The target is the HipA-like C-terminal domain-containing protein from Corynebacterium cystitidis.

Target sequence: MNWEYHALESYRLAGARVAEAQTITVGDTTVLVLQRFDRGQHGQRISFISAMTATGKRDGEAADYLDIVDAIRHISGDIEGDLEELFRRATLNVVLGNTDDHLRNHAFLSRKEHWFLSPAFDVNPNPQLHARRATSIVGAAQFPEEVHALHPLAEECGLTTLRAKQIVEEIIAAAEHWELESVEQ

Starting binder sequence: LQESLARFREIIARRIARVENSGRGEREKAVIKQLLRTILARYEALVFAAIAPYEGVTEAQSLREARASGN

Predicted structure:
Amino acid sequence: MNWEYHALESYRLAGARVAEAQTITVGDTTVLVLQRFDRGQHGQRISFISAMTATGKRDGEAADYLDIVDAIRHISGDIEGDLEELFRRATLNVVLGNTDDHLRNHAFLSRKEHWFLSPAFDVNPNPQLHARRATSIVGAAQFPEEVHALHPLAEECGLTTLRAKQIVEEIIAAAEHWELESVEQ
Amino acid sequence: LQESLARFREIIARRIARVENSGRGEREKAVIKQLLRTILARYEALVFAAIAPYEGVTEAQSLREARASGN
Repeated sequence: MNWEYHALESYRLAGARVAEAQTITVGDTTVLVLQRFDRGQHGQRISFISAMTATGKRDGEAADYLDIVDAIRHISGDIEGDLEELFRRATLNVVLGNTDDHLRNHAFLSRKEHWFLSPAFDVNPNPQLHARRATSIVGAAQFPEEVHALHPLAEECGLTTLRAKQIVEEIIAAAEHWELESVEQ
Repeated sequence: LQESLARFREIIARRIARVENSGRGEREKAVIKQLLRTILARYEALVFAAIAPYEGVTEAQSLREARASGN
């Protein structure tokens, strides 16, 4: 079962930026195929950097979503849009249990001397409720504290209380349409 | 929000039942059911936080107000 495919579709239904994905069968194996987002329509390369690079963090250093907020404010060509996307993505990661959201799984694409938060990729739900998150959310790394930490994250993302609530409600409504499993018989 | 929660609980329950009745191996069924249950728990927490988004801050603020008026 390819849980990443279902997670990416859940992101798309909730309005997040997401790479186009499909599954194919090769022999007895199901393979997830992702459309590259670091290439233009004619194959030209679009510059891509990880959030680890953008924040200046190294492997093993403690990382927090606020580090990504700071990177967005420093380099983004659309600070408000990228901060809203980051909040939506953080909320989705919490709900779906994507706890392996280390800084290499957040990235930026370059367009005309500006960076923009990339589509979501490498999303992997973890069935363990209390799994520790690779990138803390305003200091919180585990359920349930990470849910409450979404409030101060929204404030740091510059969202009004009303806008943050709207985003959360969009995600809550979209979840009714998630296909979190498929049964093959 | 409460209506959304009720519907999502029903959806998850139906999907757990479908997994249980599938032709999948028992270990795979267990993993999928665990994932569905943990997603439900996280969803429930998000809904409750959305109903009272600043409950922790509100509780602290309410305590300060009660202390001021009680003394």

All structures and binding outcomes here were predicted from modelled interfaces, not measured.

## Candidate 1

Binder Arg15, in the first helix, was changed to His. The arginine had hydrogen-bonded to the backbone of target Trp178. The predicted grip was no tighter or looser than before, so the starting sequence remained the working design. His15 lay against target Leu180 and Glu181, perhaps offsetting the lost bond.

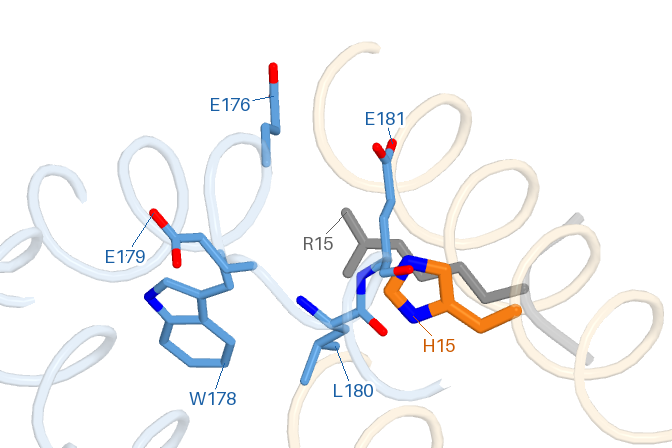
Arg15 to His near target Trp178, Leu180 and Glu181, with the old side chain gray, the new one orange and target residues blue. Only one of the repeated predictions is pictured each time, with dashes for its possible hydrogen bonds; the text goes by what most predictions agree on, which may be fewer bonds.

## Candidate 2

Binder Pro53, which grazed target His151 from the second helix, was changed to His. This yielded a binder predicted to grip more firmly, and it became the working design. His53 rested against target His151, while binder Tyr54 gained contact with target Ala164 and Lys165. Proline lacks a backbone NH for helical hydrogen bonding, so its removal may have helped this segment settle.

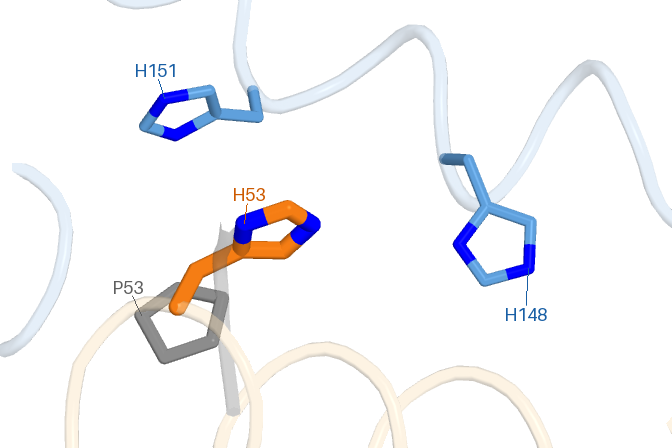
Pro53 to His, with target His148 and His151.

## Candidate 3

The edits were Leu1 to His and Ala49 to Met. Leu1 had contacted target Ile172, and Ala49 had skimmed target Val147 and His148. The variant was predicted to be the stronger binder, and both edits were kept. His1 only brushed target Glu169 and Ile172, while Met49 extended lightly to target Leu150, His151 and Val168. Methionine may have filled a partly hydrophobic space, though neither edit was tested alone.

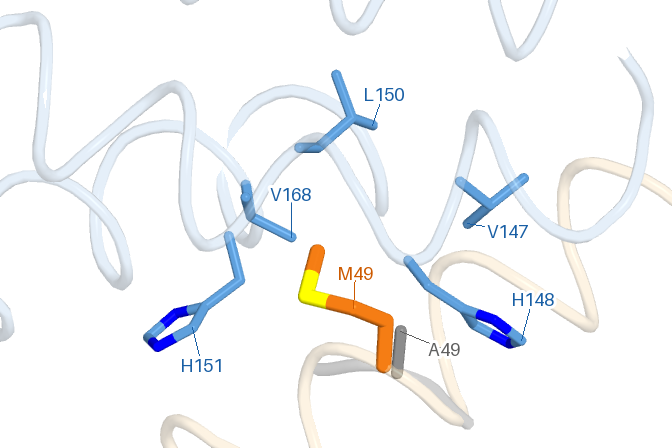
Ala49 to Met, with target Val147, His148, Leu150, His151 and Val168.

## Candidate 4

This candidate combined Ile32 to Arg, Thr38 to Asn and Ser62 to Glu. On the target, Ile32 had met Trp3, Thr38 had met Pro127 and Leu129, and Ser62 had grazed Thr160 through Leu162. It looked neither better nor worse in the predictions and was set aside. Asn38 and Glu62 formed hydrogen bonds, but Arg32 scarcely reached target Trp3 and binder Ile39 left target Leu96. Polar gains may have balanced hydrophobic losses.

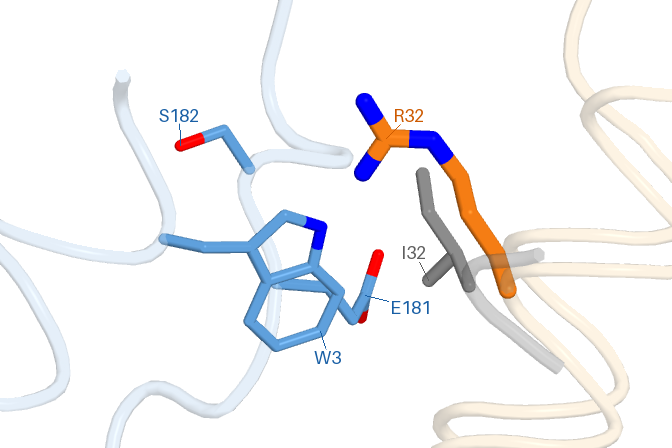
Ile32 to Arg, with target Trp3, Glu181 and Ser182.

## Candidate 5

The edits were Arg7 to Ile, Arg24 to Tyr and Gln34 to Lys. Arg7 had formed a salt bridge with target Glu176, Arg24 had skimmed target Glu181 through Glu184, and Gln34 had bonded to the backbone of target Pro127. The predicted grip was about the same, and nothing was retained. Ile7 touched Glu176 without the charge pairing, while Tyr24 and Lys34 hydrogen-bonded to target Ser182 and Gln128, respectively, a seemingly even exchange.

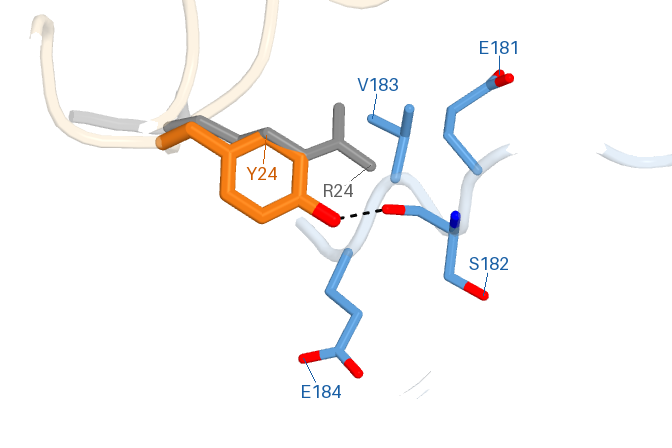
Arg24 to Tyr, with target Glu181 through Glu184.

## Candidate 6

His1 was changed to Phe and Ser62 to Asn. His1 had brushed target Glu169 and Ile172, and Ser62 target Thr160 through Leu162. The resulting binder was predicted to grip far less firmly and was discarded. Phe1 lay against target Lys165, Glu169 and Ile172, and Asn62 bonded to target Thr160. Binder Leu46 lost target Ile172, but the contacts did not explain so large a decline.

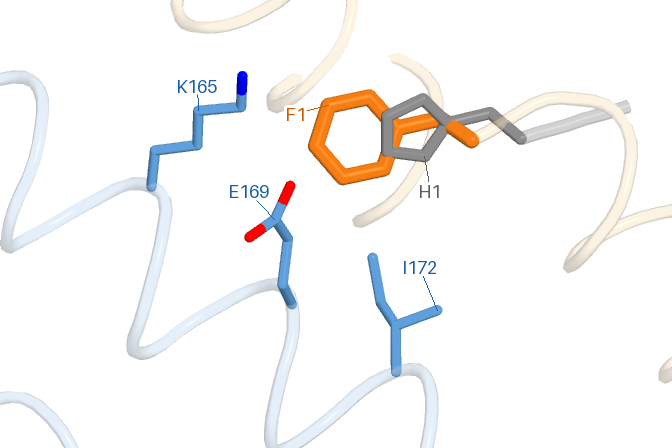
His1 to Phe, with target Lys165, Glu169 and Ile172.

## Candidate 7

Ser62, lightly touching target Thr160 through Leu162, was changed to Asp. The variant was computed to be neither stronger nor weaker and was not kept. Asp62 made no lasting target contact, suggesting that the serine's contacts had contributed little.

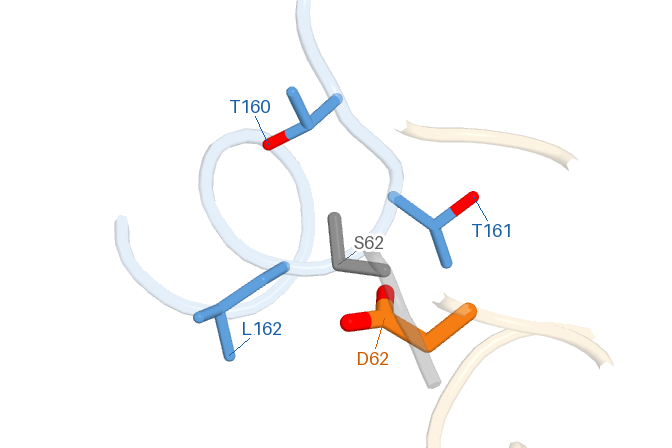
Ser62 to Asp, with target Thr160, Thr161 and Leu162.

## Candidate 8

Binder His53, resting against target His151, was changed to Gln. In the model this looked no better or worse than the working design, which stood. Gln53 preserved the contact and added a hydrogen bond to His151, so the histidine ring appeared dispensable.

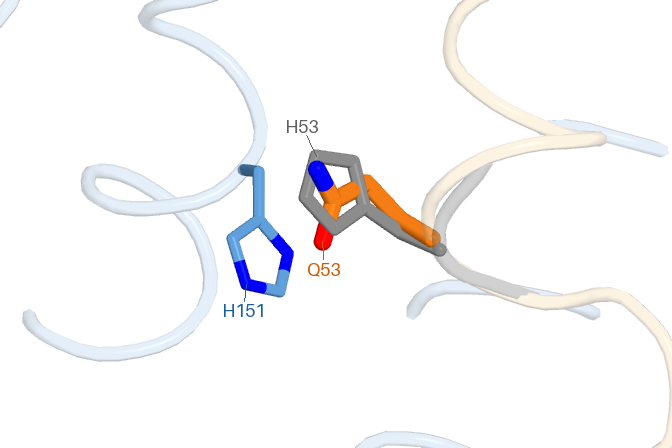
His53 to Gln, with target His151.

## Candidate 9

The edits were Arg7 to Lys and His53 to Ser, at residues that had engaged target Glu176 and His151, respectively. The predicted grip was essentially unchanged, and neither edit was adopted. Lys7 maintained the salt bridge, and even the small Ser53 reached His151. This supported the idea that removing proline mattered more than its replacement.

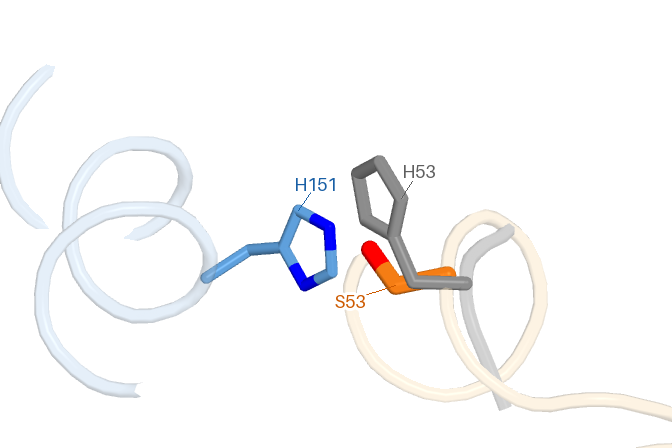
His53 to Ser, with target His151.

## Candidate 10

This candidate combined Arg15 to Gln, Ile32 to Arg and Thr38 to Ser. On the target, Arg15 had engaged the Trp178 backbone and Glu181, Ile32 had met Trp3, and Thr38 had met Pro127 and Leu129. The edits yielded a binder predicted to grip more firmly, and all entered the working design.

Gln15 hydrogen-bonded to the backbones of target Trp178 and Leu180, and binder Arg18 gained a salt bridge with target Glu179. Arg32 only grazed target Glu181, while Ser38 retained target Leu129. An amide can both donate and accept hydrogen bonds, which may suit this exposed backbone, but its contribution was not isolated.

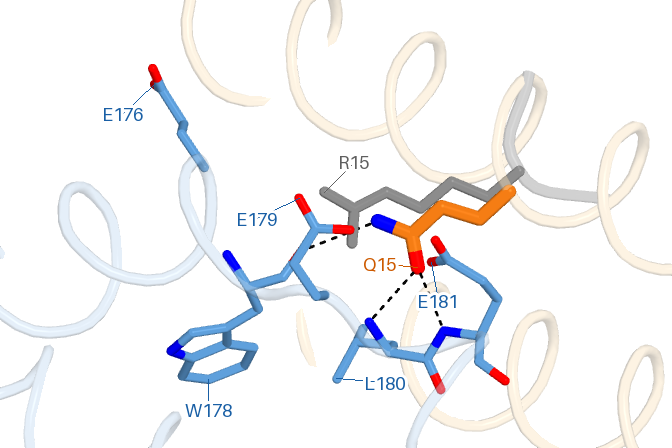
Arg15 to Gln, with target Trp178 through Glu181.

## Candidate 11

The edits were Leu35 to Trp, Leu36 to Val and His53 to Asn. On the target, Leu35 had contacted Trp3, Pro125 and Pro127, Leu36 had contacted Leu180, and His53 had contacted His151. The variant was predicted to be the weaker binder and was dropped. Those contacts survived, and Trp35 added Leu180 and a bond to the target Leu96 backbone, but binder Tyr43 lost its bond to target Ile172. The bulky indole may have disturbed the fit, although the cause remained unresolved.

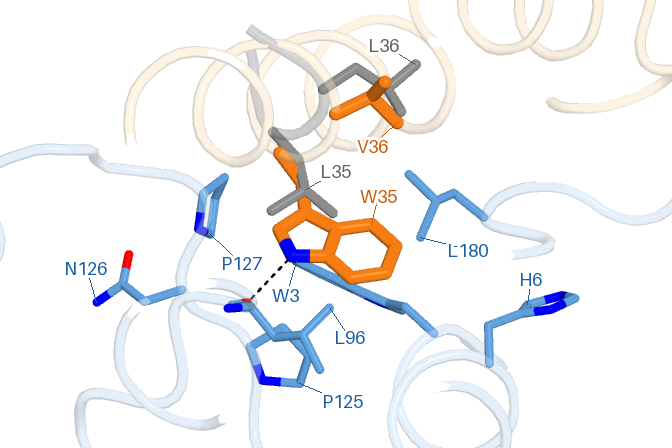
Leu35 to Trp and Leu36 to Val, with target Trp3, Leu96, Pro125, Pro127 and Leu180.

## Candidate 12

Leu36, against target Leu180, was changed to Met, and Arg42 to Val. Arg42 had bonded to the backbones of target Val94 and Leu129, paired with target Glu146, and lain along target Val95, Gly97 and Phe143. The variant looked like a far worse binder in the predictions and was discarded. It could not be reliably placed on the target. Valine has neither arginine's reach nor its charge and side-chain hydrogen bonding, making that edit the likelier cause, though Met36 could have contributed.

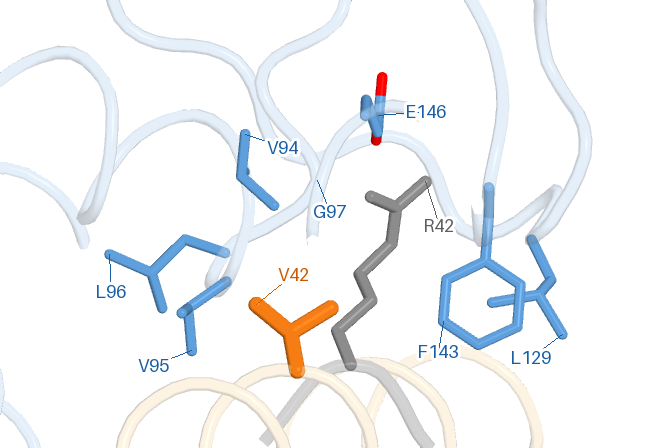
Arg42 to Val, overlaid on the working design's pose, with target Val94, Leu129, Phe143 and Glu146.

## Candidate 13

The edits were Phe8 to Met, Val19 to His and Met49 to Phe. On the target, Phe8 had met Ala175, Val19 had met Glu181, and Met49 had skimmed the patch around Val147 and Leu150. The predicted grip was looser, and the edits were dropped. Met8 kept its contact and Phe49 sat closer to the patch, but His19 only brushed Glu181. Binder Gln15 and Arg18 lost their links to target Trp178 and Glu179, suggesting a less favorable seating of the first helix.

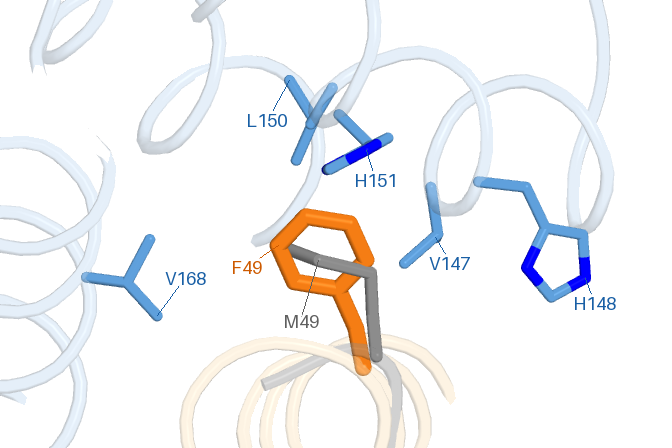
Met49 to Phe, with target Val147, Leu150 and His151.

## Candidate 14

Val19, against target Glu181, was changed to Glu, and Tyr43 to Val. Tyr43 had covered target Ile172 and Ala175 and bonded to the Ile172 backbone. This yielded a binder predicted to grip less firmly, which was not kept. Val43 merely grazed target Val95 and Ala175, binder Ile39 lost target Leu96 and Leu180, and Glu19 scarcely met Glu181. Loss of the aromatic ring and repulsion between the glutamates were both plausible causes.

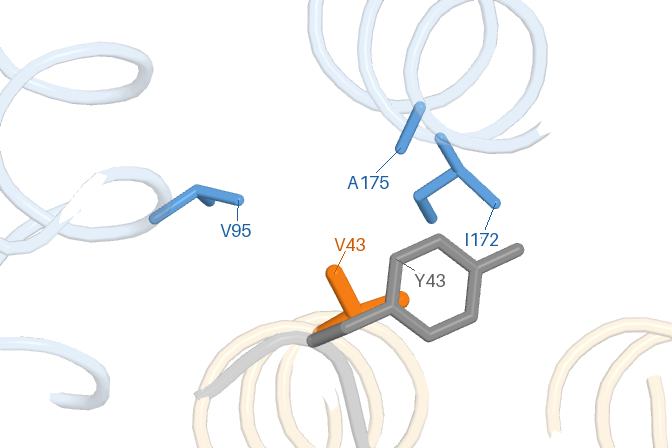
Tyr43 to Val, with target Val95, Ile172 and Ala175.

## Candidate 15

The edits were Arg24 to Leu, Leu36 to Gln and Ser38 to Thr. On the target, Arg24 had brushed Glu184 and Gln185, Leu36 had met Leu180, and Ser38 had met Leu129. The variant was computed to be the weaker binder and was set aside. Leu24 made no stable contact, Thr38 regained target Pro127, and Gln36 traded Leu180 for target Glu181. Losing that hydrophobic pairing may have hurt, as may binder Gln15 and Arg18 losing links to the same stretch.

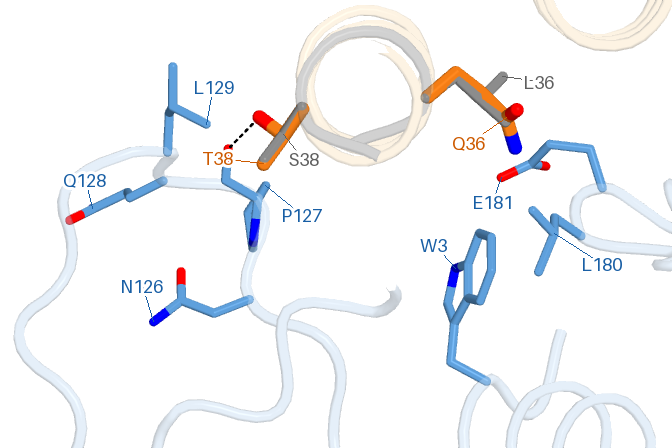
Ser38 to Thr and Leu36 to Gln, with target Pro127, Leu129, Leu180 and Glu181.

## Candidate 16

Arg7, paired with target Glu176, was changed to Met, and Ala50, skimming target Val168 and Ile172, to Gly. The modelled binder looked neither better nor worse and was not adopted. Gly50 had no persistent contact, and Met7 touched Glu176 without a salt bridge. As with Ile7, this suggested the charge was dispensable.

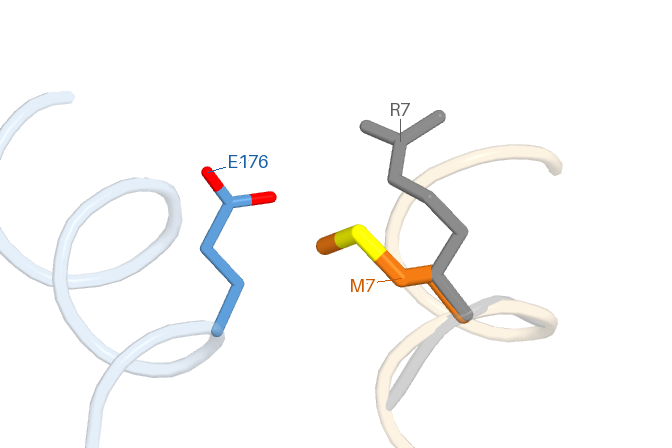
Arg7 to Met, with target Glu176.

## Candidate 17

The edits were Arg24 to Ala and Ala41 to Val. Arg24 had brushed target Glu184 and Gln185, and Ala41 had met target Leu129. The predicted grip was no tighter or looser, and the working design stood. Ala24 lost contact, while Val41 additionally reached target Phe143. Both changes may have been minor, or they may have cancelled.

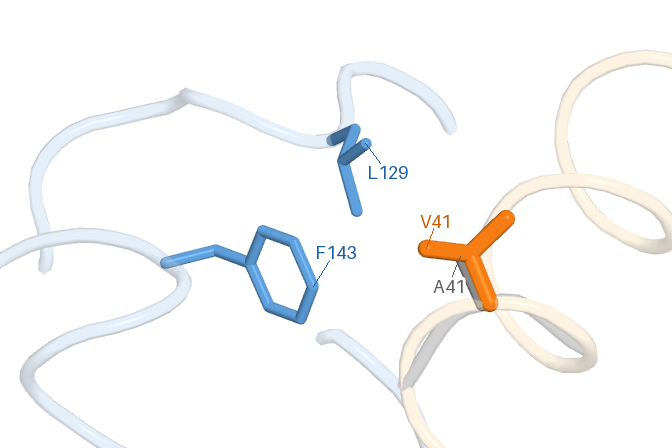
Ala41 to Val, with target Leu129 and Phe143.

## Overall design and preferences

Candidate 10 was the best design and was predicted to bind far better than the start. It carried Leu1 to His, Arg15 to Gln, Ile32 to Arg, Thr38 to Ser, Ala49 to Met and Pro53 to His.

Final binder sequence: HQESLARFREIIARQIARVENSGRGEREKAVRKQLLRSILARYEALVFMAIAHYEGVTEAQSLREARASGN

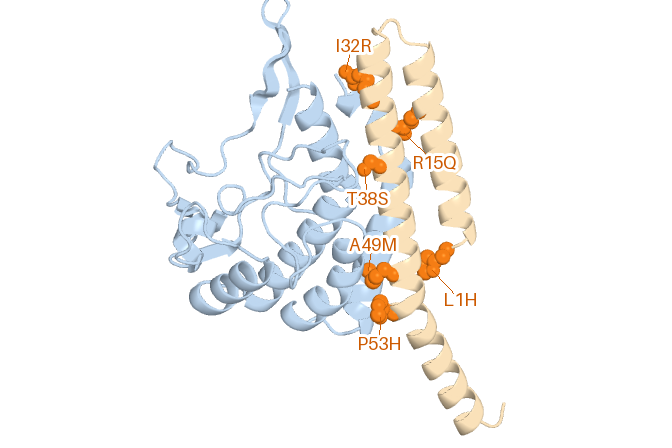
The final complex, with the target pale blue, the binder pale orange and side chains differing from the start as orange spheres.

The predictions favored a second helix presenting aliphatic residues at binder positions 35, 36, 39 and 46 to target Trp3, Leu180, Leu96 and Val95. They also favored Arg42 reaching the target backbone and Glu146, and Tyr43 covering target Ile172 and Ala175. Beside this core, the preferred combination had flexible Met49 and a non-proline residue at 53, allowing Tyr54 to meet the target. In the first helix, it had Gln15 bonding to the target backbone and Arg18 pairing with target Glu179 and Glu181. Binder positions 7, 24 and 62 appeared more permissive.

Added contacts alone did not ensure stronger predicted binding. Although these edits were tested only in combination, the predictions argued against shortening Arg42 or Tyr43, replacing Leu36 or Val19, and placing large aromatic residues at binder positions 1, 35 or 49.